Fitting a nanobody to a Pseudomonas DUF1652 protein

A glutamate projects from a helix of the target, a DUF1652 domain-containing protein from Pseudomonas, next to a patch of leucines and the exposed edge of a strand. A nanobody lies across all three. Every structure and every shift in binding described here comes from computation, with no measurement to confirm it.

Target: MALNHSEIERLFAKHMPICSCQAKSHDDGTTTLRFTHRDTHDTLTLDAMPDGQLQTERSIQRLCLTLEGEFTSLLARRDAPASRHG

Starting nanobody: DVQLVESGGGLVQAGGSLGLSCAASGTISGDNTIGWYRQAPGKQREMVATSFYNGGKLYADSAKGRFTISRDNAKNTVYLQMNSLKPEDTAVYYCNYKRLSEGGGVDEYWGQGTQVTVSS

Predicted structure:
């Protein structure tokens, strides 16, 4: 239950190596995570993430799978993805 | 399958505010996100804001500080409050649903879009 900021940042970078991660905890029991794409330098900010969701490698790994989709979508915005319209 | 219905678009003056909603229906389960993308004429589609099932809120830099996403889990609906609107916010706004699949991939669904026009 006691992952610190450096370990959280390391686990995000381990499971989502396309980006770097900076974590900032708040007194309200949430953490802000800033992700920077290593190649394009595009950034995404994940606000208000409950600290309880950042306590295990498994939870962080699952978040990374979802976040990678968002970074993939950012890269794909340069080309209109015809097959992704519903 | 999942279906997404956007509403709330329209014409607004620069500096104004507008609220969008996206109602998700069908098989809504597990680790998922519901969020907003936009596509302006002649530009690529870009993420604006996404709400995670667990409470986290993801924002693009262009939206941070002006737009707020919120989620009503009882209705499977997300809302995007857009304040201090600028003409460059003019776009078709699309709702997006993503869900982790058992195979480690991501299932993705899109709405049909709602037009937002910000006049100067």
């Amino acid at each position: 239950m006691a992952l610190n900021h450096s370990e959280i940042e390391r686990l995000f970078a381990k499971h989502m190596p396309i980006c770097s991660c900076q974590a900032k905890s708040h007194d309200d029991g949430t953490t802000t995570l800033r992700f920077t794409h290593r190649d394009t330098h595009d950034t995404l900010t994940l606000d208000a993430m409950p600290d309880g969701q950042l306590q295990t490698e498994r939870s962080i790994q699952r978040l990374c799978l979802t976040l990678e989709g968002e970074f993939t979508s950012l890269l794909a915005r340069r080309d209109a993805p015809a097959s992704r319209h519903g | 399958d999942v279906q997404l219905v956007e509403s709330g678009g329209g014409l607004v003056q620069a500096g104004g505010s507008l609220g969008l909603s996206c109602a998700a229906s069908g098989t809504i389960s597990g680790d998922n996100t519901i969020g907003w993308y936009r596509q302006a004429p002649g530009k690529q589609r870009e993420m604006v804001a996404t709400s995670f099932y667990n409470g986290g809120k993801l924002y693009a830099d262009s939206a941070k500080g002006r737009f707020t996403i919120s989620r009503d889990n009882a209705k499977n609906t997300v809302y995007l409050q857009m304040n201090s609107l600028k003409p460059e916010d003019t776009a078709v706004y699309y709702c997006n649903y993503k869900r982790l699949s058992e195979g480690g991939g991501v299932d993705e669904y899109w709405g049909q879009g709602t037009q937002v026009t910000v006049s100067s």

Numbering is sequential along each chain, with no antibody scheme applied. The target's Glu70 accepts a hydrogen bond from the nanobody's framework Tyr37 and forms a salt bridge with Lys98 of CDR3. In CDR2, Phe52 and Leu58 cover the leucines, while Lys57 and Tyr59 pair backbone to backbone with target Asp47 and Thr45. Each design edits the incumbent, the best nanobody so far, and is compared with it.

The first design is G103Y, at a CDR3 glycine with no lasting target contact. Predicted binding is about the same. The tyrosine also finds no partner, and the edit is dropped.

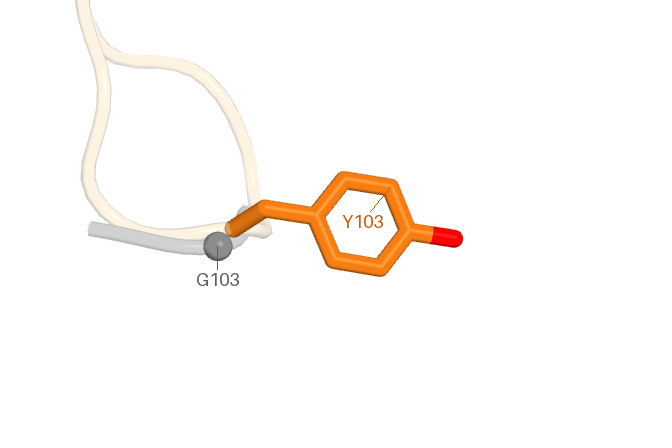
G103Y, with no target residue near enough to draw; close-ups show old side chains in gray, new ones in orange and target residues in blue. In every panel, a dashed line is a polar contact in that particular model; some don't hold up in repeat predictions, and the text doesn't count them.

T50Y enlarges a CDR2 threonine that grazes target Glu70. The design underperforms in silico. Tyr50 hydrogen-bonds to Glu70 and lies against it, and binder Gly56 gains a backbone bond to Ala48, but framework contacts with target Leu44, Thr45 and Arg77 are lost. The ring may win its bond by unseating its neighbors.

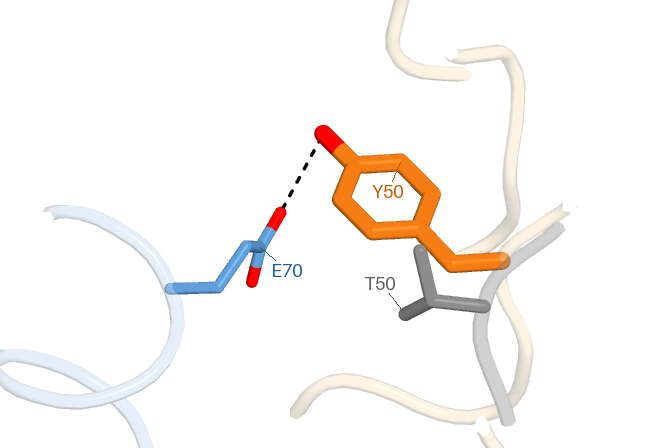
T50Y beside target Glu70.

L100D puts a charge in place of a CDR3 leucine resting on target Arg62 and Leu65. The model sees little difference, and the leucine stays. Asp100 only brushes those residues and forms no salt bridge with the arginine, suggesting that the leucine's packing contributes little here.

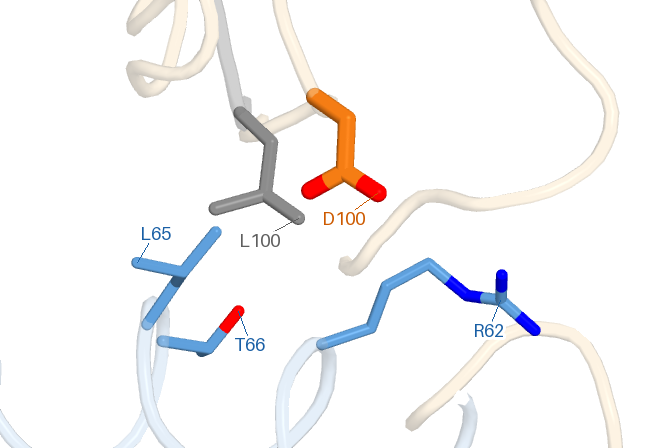
L100D with target Arg62, Leu65 and Thr66.

T50N+G56Y changes Thr50, beside target Glu70, and CDR2 Gly56, which skims the target from Leu46 to Pro50. Predicted binding is much weaker. No reliable placement emerges; a tyrosine may be too large where glycine passes so close, though Asn50 could also be responsible.

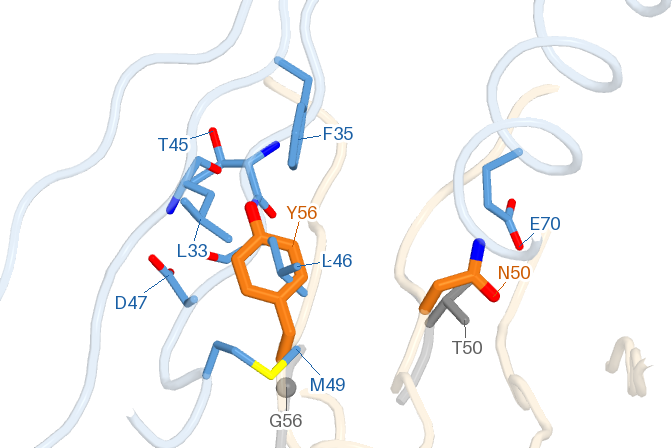
T50N+G56Y overlaid on the incumbent's pose, with target Leu46, Asp47, Met49 and Glu70.

T50H+G56K alters the same lightly touching pair. This nanobody is far less likely to bind, by the model. Its position is again uncertain, and crowding is plausible because both side chains grow.

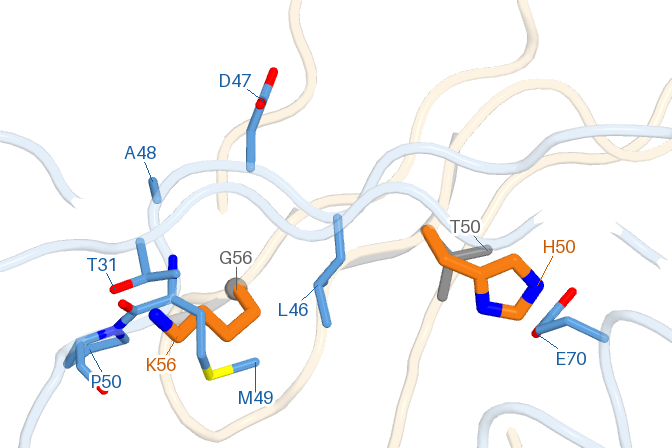
T50H+G56K overlaid on the incumbent's pose, with target Leu46 through Pro50 and Glu70.

T33Y+G56A combines an edit at CDR1 Thr33, which leans on target Thr66, with a methyl group added to Gly56 by the Leu46 to Pro50 stretch. It outperforms in silico and becomes the incumbent. Tyr33 keeps the Thr66 contact, Ala56 nestles against Leu46 and Met49, and binder Phe52 also reaches Met49, although Asn54 loses a hydrogen bond to target Gln53. Better nonpolar packing is a likely reason, but neither edit is tested alone.

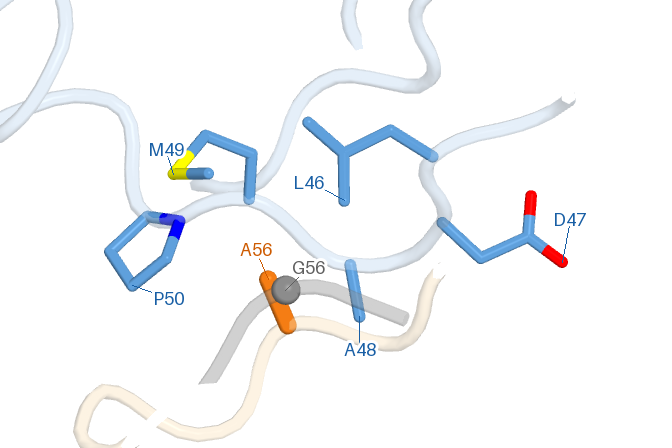
G56A with target Leu46, Asp47, Ala48, Met49 and Pro50.

G103Y is tried on this incumbent, whose Gly103 has no stable partner. Computed binding hardly moves. The ring remains out of contact and is not kept.

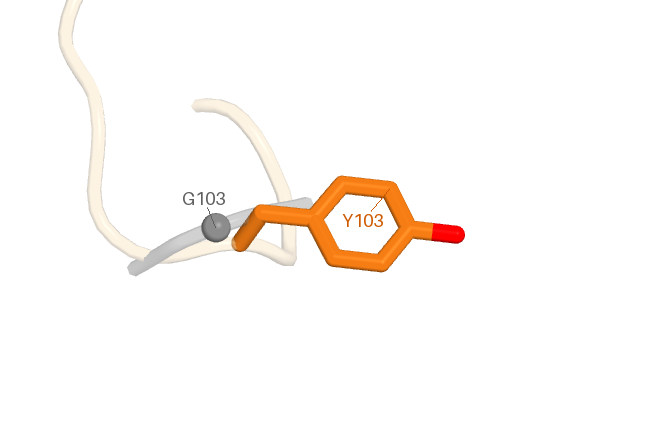
G103Y, with no target residue within drawing range.

Y33T+F52S+L58V shrinks three binder residues: Tyr33 on target Thr66, Phe52 on Leu46, Met49 and Leu63, and Leu58 on Leu44, Leu46 and Leu67. The design underperforms badly in silico. The model cannot place it with confidence, probably because serine and valine leave the leucine patch poorly covered, though the edits cannot be separated.

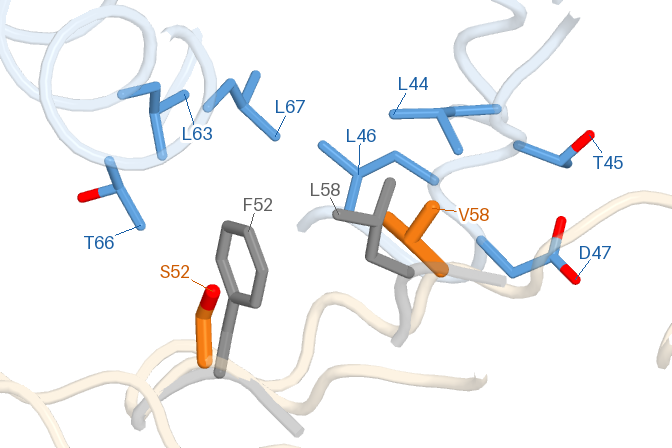
F52S and L58V overlaid on the incumbent's pose, with target Leu44, Leu46, Leu63 and Leu67.

N54S+K57P+Y59N edits CDR2 where Asn54 touches target Pro50 and where Lys57 and Tyr59 pair with Asp47 and Thr45. Binding is predicted to be far weaker. No dependable pose is found. Proline has no amide hydrogen and restricts the backbone, so it could disrupt the strand pairing, with the other edits perhaps contributing.

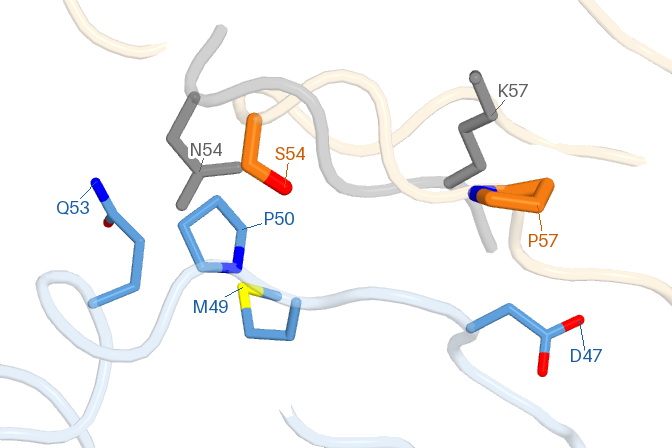
K57P and N54S with target Asp47, Met49, Pro50 and Gln53.

N54Y+G103Y places tyrosines at Asn54, next to target Pro50, and at the unengaged Gly103. The result is roughly a tie in silico, so the incumbent stands. Tyr54 spreads over Met49, Pro50 and Gln53, while Tyr103 stays free. Extra contact at this rim apparently adds little.

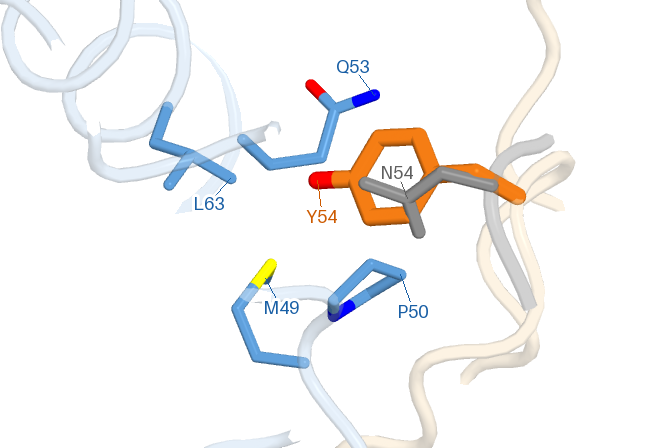
N54Y with target Met49, Pro50, Gln53 and Leu63.

Y33I exchanges the ring on target Thr66 for a branched aliphatic side chain. By the model, binding becomes much less likely. Ile33 still meets Thr66, and binder Phe52 loses Met49, a small change that does not readily explain so large a fall.

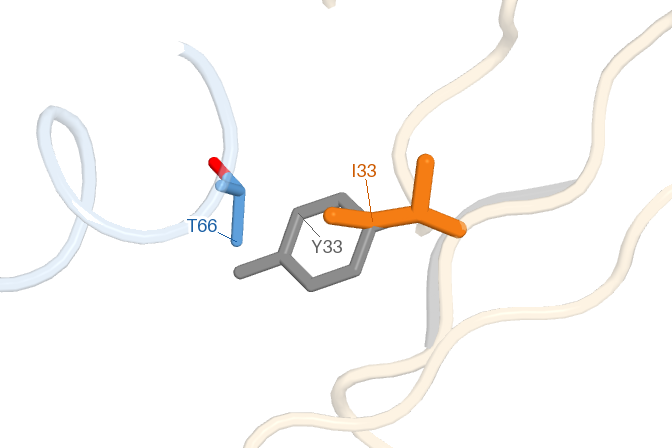
Y33I against target Thr66.

A56G+K57T removes the methyl lying on target Leu46 and Met49 and replaces the lysine whose backbone pairs with Asp47. Predicted binding weakens sharply. Thr57 preserves the pairing and Gly56 gains a backbone bond to Ala48, but the alanine's packing is gone. That loss may matter, as may the removal of a positive charge near Asp47.

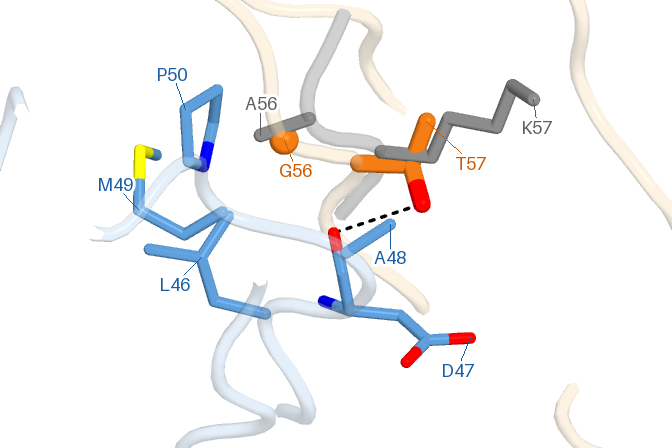
A56G+K57T with target Leu46 through Pro50.

Y33T+G55N+G105P changes Tyr33 on target Thr66, CDR2 Gly55 at the fringe of Ala48, and CDR3 Gly105, which has no regular contact. Predicted binding is stronger, and all three edits pass into the new incumbent. The pose shifts: Thr33 leaves the target, Pro105 and Phe52 settle on Thr66, and Phe52 gives up Met49. Asn55 only skirts Ala48. Proline may stiffen CDR3 while taking over the tyrosine's role, but its share of the gain is unknown.

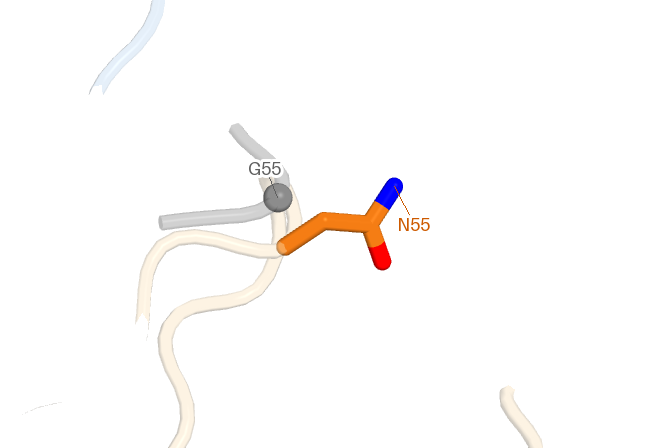
G55N, with no target residue close enough to show.

L58Y replaces the leucine now lying on target Leu46, Leu67 and Glu70. It underperforms by a wide margin in silico. Tyr58 touches Leu44, Leu46 and Glu70 but misses Leu67, and binder Lys64 comes off Thr45. The site seems to suit leucine's shape better than a long, flat ring.

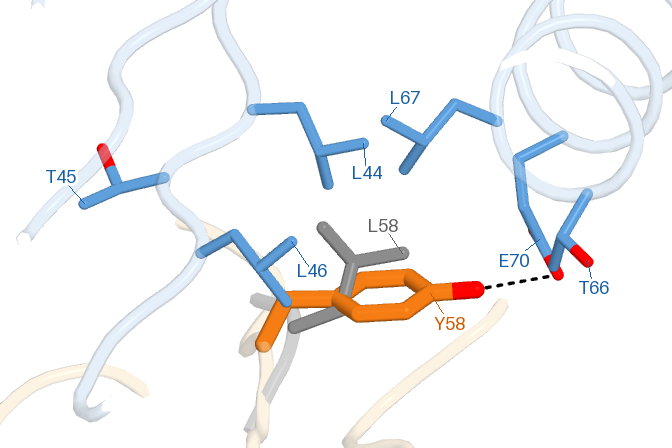
L58Y among target Leu44, Leu46, Leu67 and Glu70.

D31S+L58N+Y59L alters CDR1 Asp31, now without a steady partner, Leu58 on the leucine patch, and Tyr59, paired with target Thr45. The model rates it far less likely to bind. Its placement is unresolved. A polar amide among leucines is a reasonable suspect, although the other edits are not cleared.

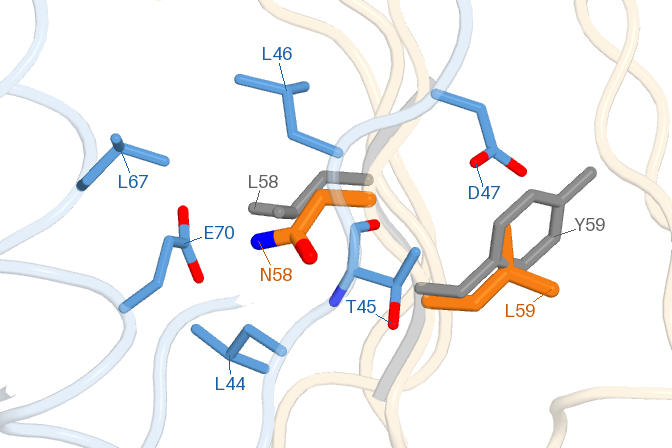
L58N and Y59L overlaid on the incumbent's pose, with target Leu44, Thr45, Leu46 and Leu67.

G103Y returns, with Gly103 now just reaching target Leu65. The design outperforms in silico and becomes the incumbent. Tyr103 merely brushes Arg58 and Leu65, and framework Arg45 gains a hydrogen bond through its backbone to target Arg77. These contacts explain little, but the shifted pose may give a previously neutral edit something to act on.

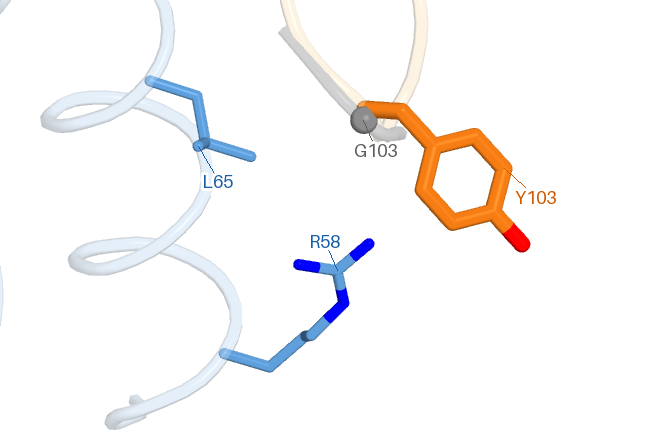
G103Y near target Arg58 and Leu65.

This incumbent is the best design overall. It carries G55N+G56A+G103Y+G105P, with Thr33 restored, and has a confidently modelled interface and far stronger predicted binding than the start.

Final nanobody: DVQLVESGGGLVQAGGSLGLSCAASGTISGDNTIGWYRQAPGKQREMVATSFYNNAKLYADSAKGRFTISRDNAKNTVYLQMNSLKPEDTAVYYCNYKRLSEYGPVDEYWGQGTQVTVSS

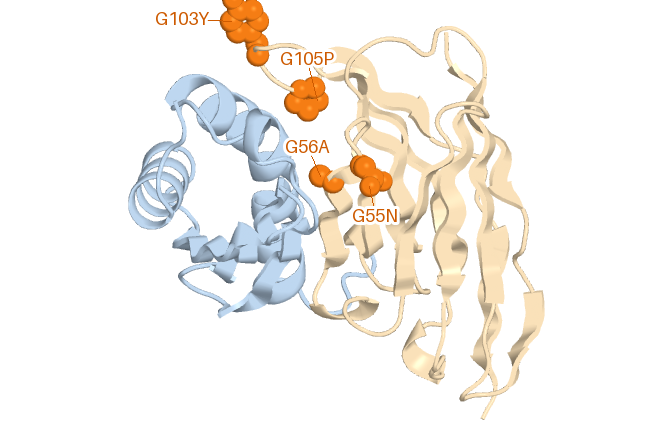
The final complex, with the target pale blue, the nanobody pale orange and side chains that differ from the start as orange spheres.

The predictions favor a binder that covers target Leu44, Leu46 and Leu67 with well-fitted nonpolar side chains, here Leu58 and Phe52, and pairs its backbone at positions 57 and 59 with the target strand. Target Glu70 is served by a hydrogen-bond donor and a positive charge, Tyr37 and Lys98, though neither is varied. The best design also sets a small alanine at 56 against Met49, rests Pro105 on Thr66 and bridges Glu102 to Arg58; tyrosine at 103 helps only in this later setting.

The same predictions discourage tyrosine at binder positions 50 and 58, and isoleucine in place of a Tyr33 that touches the target. Less certainly, since they come with other edits, they argue against bulk at 56, proline at 57, and smaller or polar residues at 52 and 58.